The target was a bacterial protein containing an Activator of Hsp90 ATPase homologue 1/2-like C-terminal domain.

Target sequence: MANPTEGTHRMSIRRKMPAAREVVYEAWIDPQGIREWMCPGDVTSAEAVLDVRVGGSYRIVMKGKERDHVHTGVYQVVEPNAKLVFTWTQEGNDVTTLVTVEFLAHGNESELVLTHERFTKPDVAKRYESGWGTIAEKLSSYLVHRGRHVVPAQSQPK

The starting design was an 89-residue minibinder: MSLEDFDEFVRQLRARFATAAGRVRYLRRRVAAYHRQWKRPDVRAQFGEIERILASGDGEAVLERALALLRELVQYINENIPPPNFSDQ

Backbone model:
């Protein structure tokens, strides 16, 4: 630990998703869906603006009862249908963390693996683990409801 | 945020920035962000007052007054508002 301001704590979750990884990946880059599923705790809506490319920025406003929680960051890795890596900072705070999201294929379903690291405090990492766990449950529910009402996209658009 | 976490924040603020002016500028930006994020009127009013003080100058007296009020606000929030599940504090 050479830098006392650099975080050394992390959390990870792993969850089976009721959709092919392409569908799960699309939910992570679609602000319309994010509004509904990226909602931990008392958050009822997550308003997202995303520039999904390496070096692109994003801003997500999670609308809570007492306050909004504003998260910003920069995409460092964008591998369509497979992997996203982006920085994560709460607006007004100088601690920047790192999120890695992997989308693993399991036939017609998938597995979401999320790692969030560089927390400076272990209790914060634990609260994020709980929050990401809730988000993953909401994402799973969102995918089930979306699947009942959405005609599958064509796999060869050209 | 605990009062111990707040006191550590203050120590880091003083270590990171060499001048009161730099510390005031950084704190002002950070306080403005929280002021915009909070919806609860009593908390918003207190952030607004702190922001006004930080806008009034950039010397040590301004910094110390703002930090004292911010410390009181941290204590008030801790005593009166349940912590959220998904945030830094």
């Amino acid at each position: 630990m050479a830098n006392p301001t650099e975080g050394t704590h992390r959390m990870s979750i792993r969850r089976k998703m009721p959709a092919a990884r392409e569908v799960v990946y699309e939910a992570w880059i679609d602000p319309q869906g994010i509004r509904e599923w990226m909602c931990p705790g008392d958050v009822t809506s997550a308003e997202a603006v995303l520039d999904v490319r390496v070096g692109g920025s994003y801003r997500i406003v999670m609308k809570g009862k007492e306050r909004d929680h504003v998260h910003t960051g920069v995409y460092q890795v964008v591998e369509p249908n497979a992997k996203l890596v982006f920085t994560w900072t709460q607006e007004g705070n100088d601690v920047t963390t790192l999120v890695t999201v992997e989308f693993l294929a399991h036939g017609n379903e998938s597995e979401l693996v999320l790692t969030h690291e560089r927390f400076t405090k272990p209790d914060v990492a634990k609260r994020y683990e709980s929050g990401w766990g809730t988000i993953a449950e909401k994402l799973s529910s969102y995918l089930v409801h979306r699947g009942r009402h959405v005609v599958p996209a064509q796999s060869q658009p050209k | 945020m605990s009062l111990e976490d707040f006191d550590e924040f203050v120590r880091q603020l003083r270590a990171r920035f060499a001048t009161a002016a730099g510390r005031v500028r950084y704190l002002r930006r950070r306080v403005a962000a929280y002021h915009r994020q909070w919806k609860r009127p009593d908390v918003r009013a207190q952030f607004g007052e702190i922001e006004r003080i930080l806008a009034s100058g950039d010397g040590e007296a301004v910094l110390e007054r703002a930090l004292a009020l911010l410390r009181e606000l941290v204590q008030y929030i801790n005593e009166n508002i349940p912590p959220p599940n998904f945030s830094d504090q």

All structures and binding effects here were computed and should not be taken as laboratory findings.

The binder's second helix lay against the target's Gly92–Asp94 loop. Binder residues 37–40 ran alongside target Glu66–Asp68, joined by backbone hydrogen bonds, with binder Lys39 salt-bridged to Asp68. In the binder's tail, Phe86 nestled among target Pro40, Met62, Trp88, Tyr128, Gly131, Trp132 and Ile135.

Checked in silico, Q37R/K39D/D88S looked like a large downgrade from the start. Binder Gln37 had hydrogen-bonded to target Arg67, Asp68 and Glu91, while Asp88 only grazed Arg127. No reliable pose emerged. Charge repulsion was plausible, with the new Arg37 near target Arg67 and Asp39 near target Asp68.

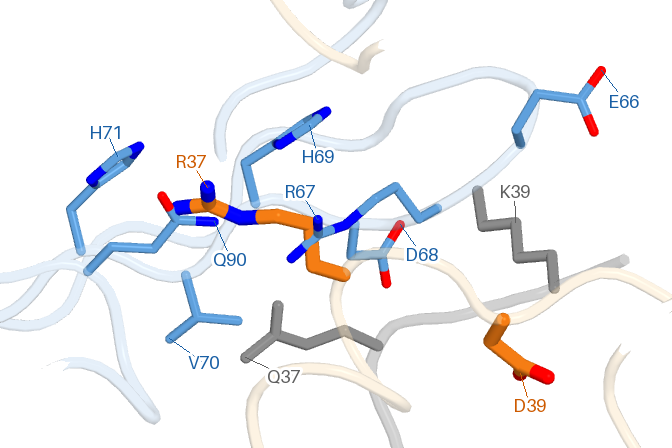
Q37R/K39D laid onto the earlier pose near target Glu66–His71 and Gln90, with old side chains gray, new ones orange and target residues blue. Only one of the repeated predictions is pictured each time, with dashes for its possible hydrogen bonds; a bond that most other predictions lack is treated as absent in the text.

With W38K/P84Q engineered in, the binder was predicted to be a much looser partner. Its Trp38 had rested on target Glu66 and Arg67, whereas Pro84 scarcely reached His69. The variant could not be placed confidently, so the lost aromatic surface was only a suspect.

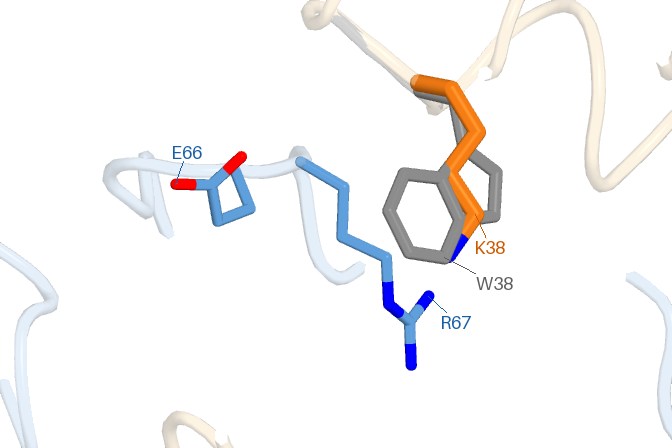
W38K beside target Glu66 and Arg67.

Relative to the best design so far, K39E/R40L/D88E seemed to strongly disfavor the modelled complex, and its pose was uncertain. Binder Arg40 had bonded to target Glu66 through its backbone, which leucine could also do. Putting an acid at 39, opposite target Asp68, looked the likelier problem.

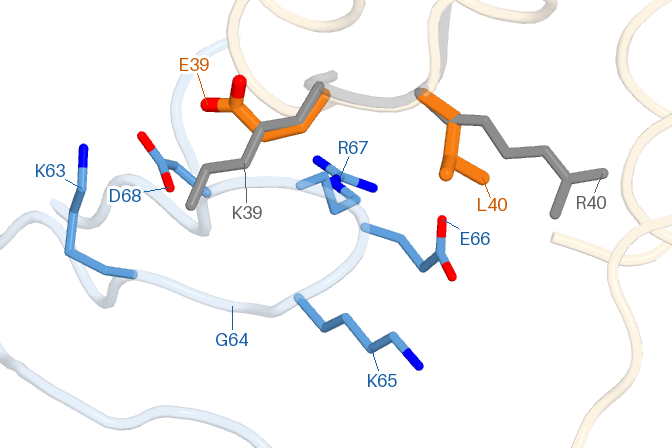
K39E/R40L laid onto the earlier pose beside target Lys63–Asp68.

Prediction placed R29Y/A33Y/F86K far below the best design so far. Binder Arg29 and Ala33 had made little contact, but Phe86 had filled a hydrophobic pocket, where burying a charge would be costly. Without a dependable pose, crowding by the tyrosines remained possible too.

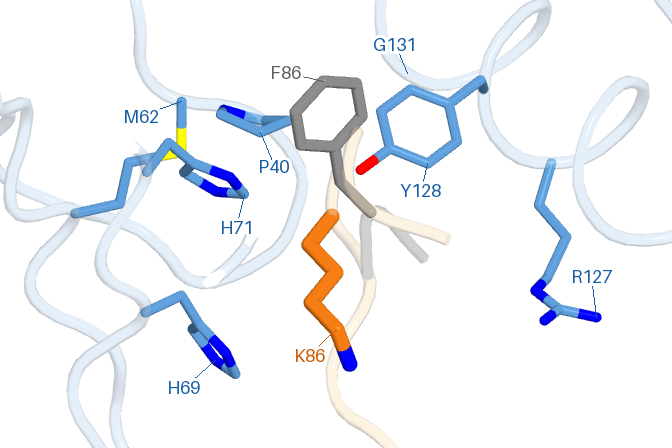
F86K among target Pro40, Met62, His71 and Tyr128.

For predicted binding, Y34L/D88E was detrimental. Binder Tyr34 had leaned on target Arg67 and Gly92, contacts that a shorter, branched leucine might not reproduce. No trustworthy pose was available to check this.

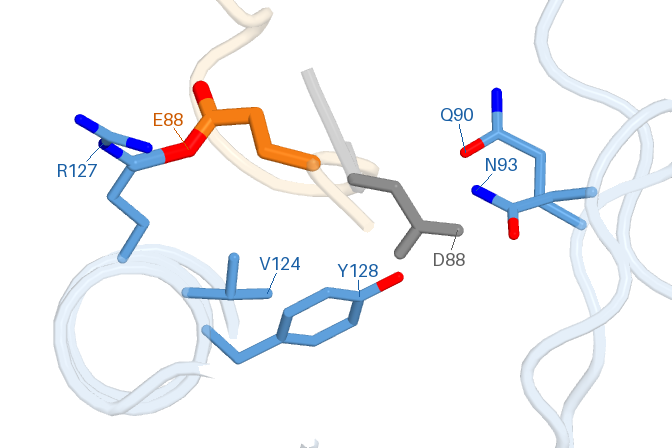
D88E near target Gln90, Asn93 and Arg127.

On a computational check, K39I/I81K/F86Q looked like a downgrade, with no settled pose. It removed binder Lys39's charge, replaced the Ile81 that touched target Glu66, and made the pocket residue polar. Any of these could have contributed.

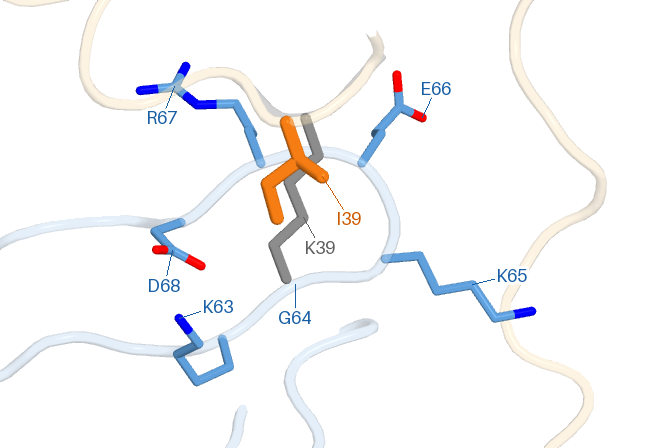
K39I beside target Lys63–Asp68.

Built into the binder, Y34M/K39E was expected to loosen the partnership greatly. Binder position 34 lost its ring, and position 39 again offered an acid to target Asp68. Repulsion fitted the result, although the pose was too uncertain to confirm it.

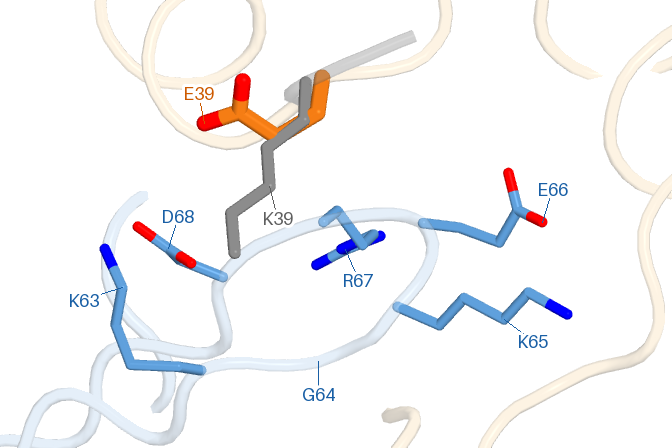
K39E beside target Glu66, Arg67 and Asp68.

Compared with the best design so far, R30K/D88E seemed to leave predicted complex formation unaffected. Binder Lys30 kept arginine's hydrogen bond to the target's Gly92 backbone but lost its packing, while Glu88 reached Gln90 and Asn93. This tolerance of Glu88 suggested that Leu34 had been the trouble in Y34L/D88E.

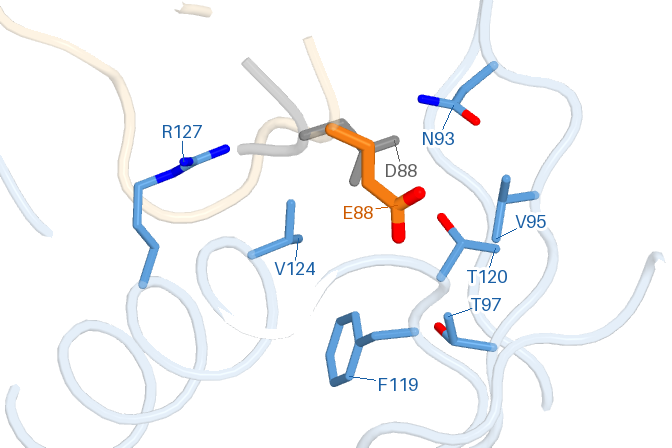
D88E near target Asn93, Val95, Val124 and Arg127.

Modelling put Q37N/F86A about level with the best design so far. Binder Asn37 still bonded to target Asp68 and Glu91, but no longer met Arg67 or Val70. Ala86 gave up the pocket and just brushed target Arg127. The pose shifted, so a different arrangement may have compensated for the missing ring.

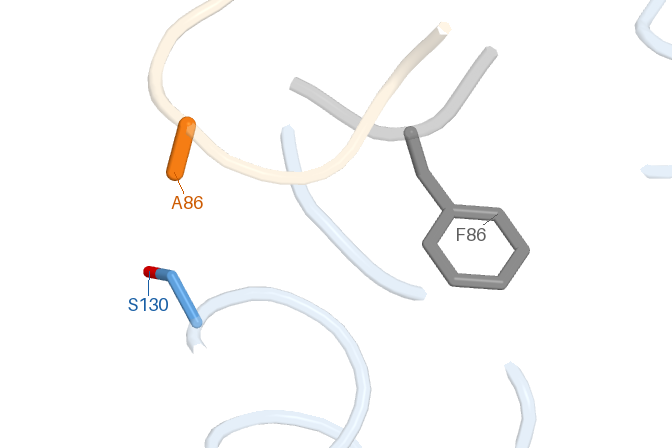
F86A near target Ser130, with the old binder laid onto the new pose.

As far as computed binding went, R30Q/Y34E/K39E was very detrimental. Binder positions 30 and 34 had both touched target Gly92, and the swaps made this face much more negative near target Asp68 and Glu91. That may explain why no convincing pose appeared.

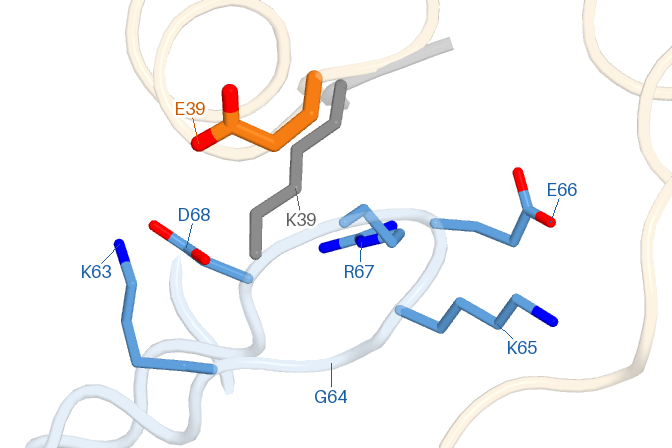
K39E next to target Lys63–Asp68.

Checked in silico, Y34K/W38R/P83E looked like a wash. In a shifted pose, binder Lys34 traded tyrosine's packing for a hydrogen bond to target Asn93. Arg38 still touched target Arg67 despite their like charges, and the new Glu83 salt-bridged to that same arginine. Gains apparently offset losses, so neither aromatic ring was indispensable.

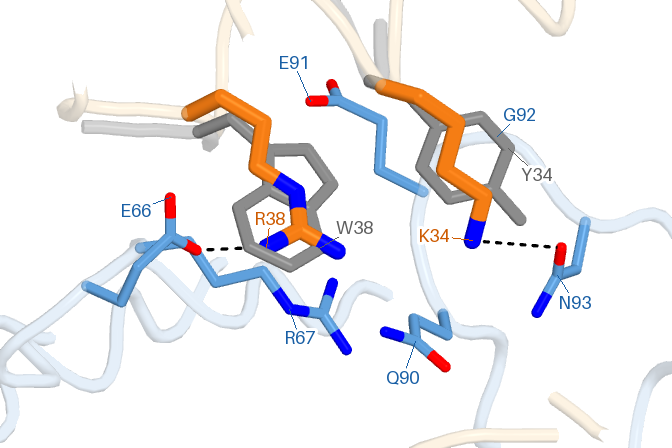
Y34K/W38R near target Glu66, Arg67 and Gln90–Asn93.

With Y26K/I81Y installed, the binder was predicted to be an essentially unchanged partner. Its Lys26 replaced tyrosine's hydrogen bond and packing on target Asp94 with a salt bridge. Tyr81 touched target Glu66 as isoleucine had, so both sites kept their partners.

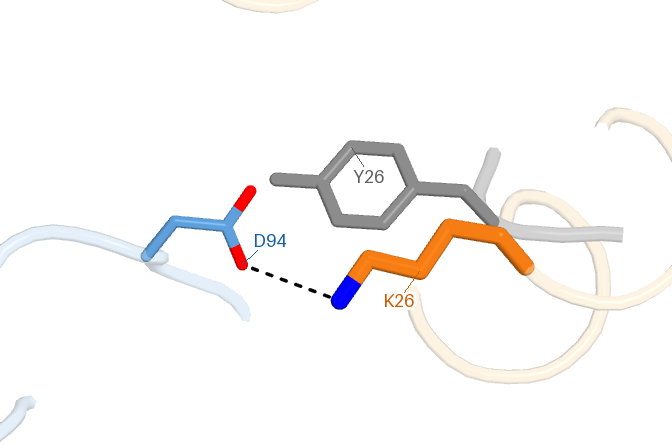
Y26K beside target Asp94.

Relative to the start, K39R/P84A seemed to favor the computed complex, and it became the best design so far. Binder Arg39 kept the salt bridge to target Asp68 and added a hydrogen bond to Arg67's backbone, though it and Ile81 stopped packing on Glu66. In the tail, Ala84 and Asn85 bonded to target Arg127, and Phe86 reached His71. Arginine's extra donors or a more flexible tail could have helped.

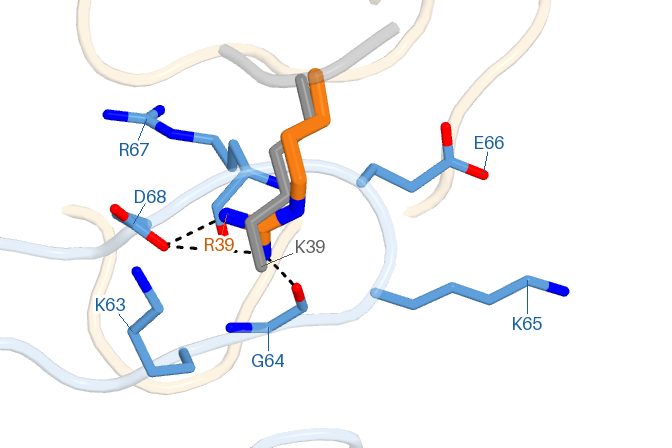
K39R beside target Lys63–Asp68.

Prediction placed R30S/P83E/N85P above the best design so far, and these swaps were also carried forward. Binder Glu83 added a salt bridge to target Arg127, which proline had merely touched. Ser30 kept the hydrogen bond to target Gly92 with less packing, while Pro85 rested on Gly41 in place of asparagine's hydrogen bonds. The charge pair was a plausible source of the gain, but was not isolated.

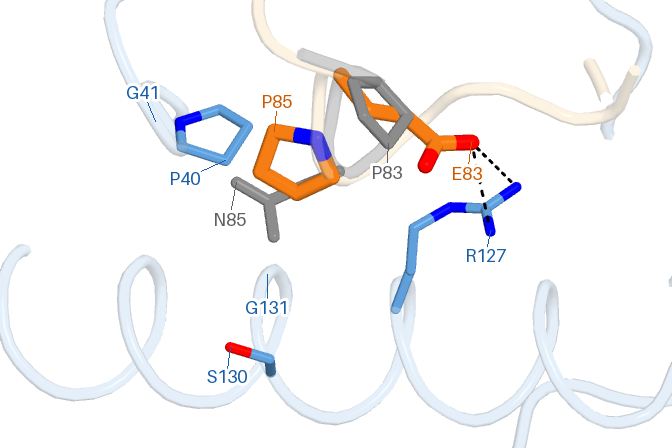
N85P/P83E near target Pro40, Gly41 and Arg127.

For modelled binding, E83S/D88N was detrimental. Binder Ser83 lost contact with target Arg127, Asn88 moved its hydrogen bond from Gln90 to Asn93, and Gln37 left Val70. This supported a role for the salt bridge, although two acids had been removed together.

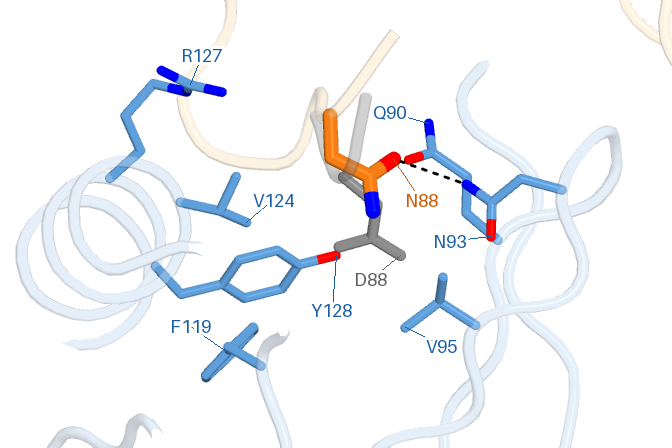
D88N near target Gln90, Asn93 and Arg127.

By computation, Y34F/R39A looked like a major downgrade. Binder Phe34 touched target Gly92 just as tyrosine had, but Ala39 retained only the backbone bond to Glu66. Phe86 also slipped from target His71. The lost salt bridge to Asp68 and hydrogen bonds to Gly64 and Arg67 were the likeliest cause.

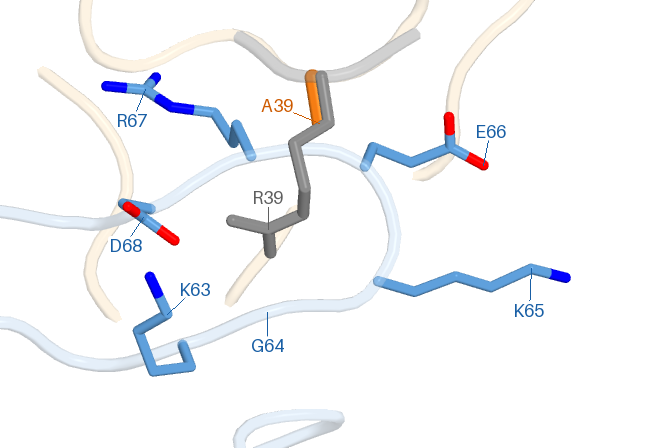
R39A beside target Lys63–Asp68.

Engineering in A33R/D88W was predicted to give a far looser partner. Binder Arg33 still touched target Glu91, and the new tryptophan traded a backbone bond to Gln90 for packing on Val124. Meanwhile, binder Arg16, Tyr26 and Ser30 lost contacts with target Asp94 and Gly92, suggesting that added bulk disturbed the fit along that loop.

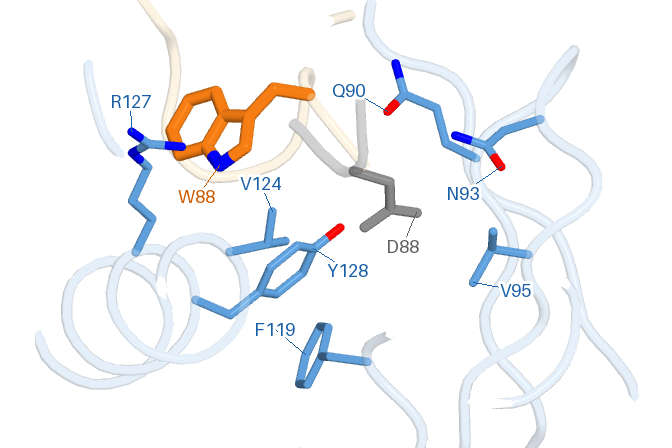
D88W near target Gln90, Val124 and Arg127.

Relative to the best design so far, F47Y/E51L seemed to favor the predicted complex and was kept. Both positions lay in the binder's third helix, without steady target contact before or after. Binder Arg39 even lost its backbone bond to target Arg67, so the contacts did not explain the gain.

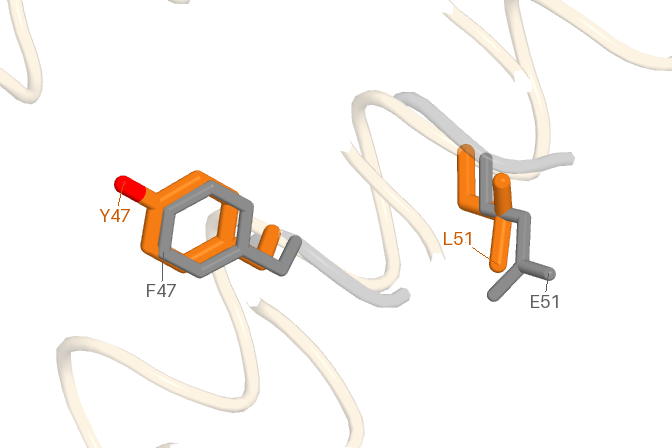
F47Y/E51L, with no target residue close enough to draw.

That design was the overall best, combining R30S/K39R/F47Y/E51L/P83E/P84A/N85P. It was predicted to bind far better than the start, with a confidently modelled interface.

Final sequence: MSLEDFDEFVRQLRARFATAAGRVRYLRRSVAAYHRQWRRPDVRAQYGEILRILASGDGEAVLERALALLRELVQYINENIPEAPFSDQ

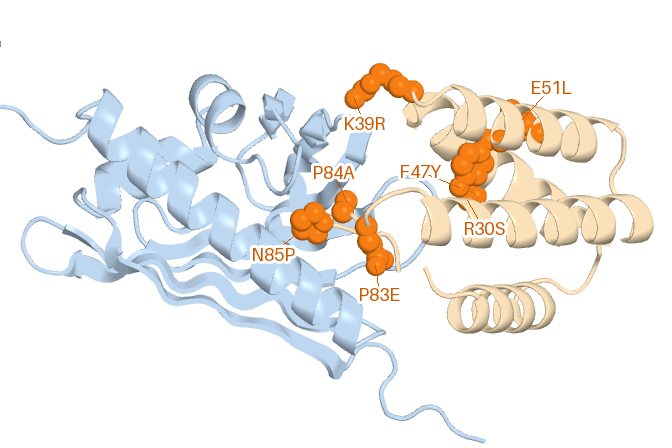
The final complex, with the target pale blue, the binder pale orange and side chains differing from the start as orange spheres.

The predictions favored backbone pairing between binder residues 37–40 and target Glu66–Asp68, with a long, positive side chain at binder position 39 reaching Asp68. They also favored an acid at binder position 83 facing target Arg127. The best design kept binder Phe86 in the hydrophobic pocket, although an alanine variant held level in another pose. It also kept Gln37 and Trp38 against the target's Glu66–Asp68 stretch, and met the Gly92–Asp94 loop with Arg16, Tyr26, Arg29, Tyr34 and a hydrogen-bond donor at 30.

The predictions disfavored designs with an acidic or uncharged residue at binder position 39, lysine or glutamine at 86, or a bulky residue at 33. Because every swap came with others, these preferences remained inferences.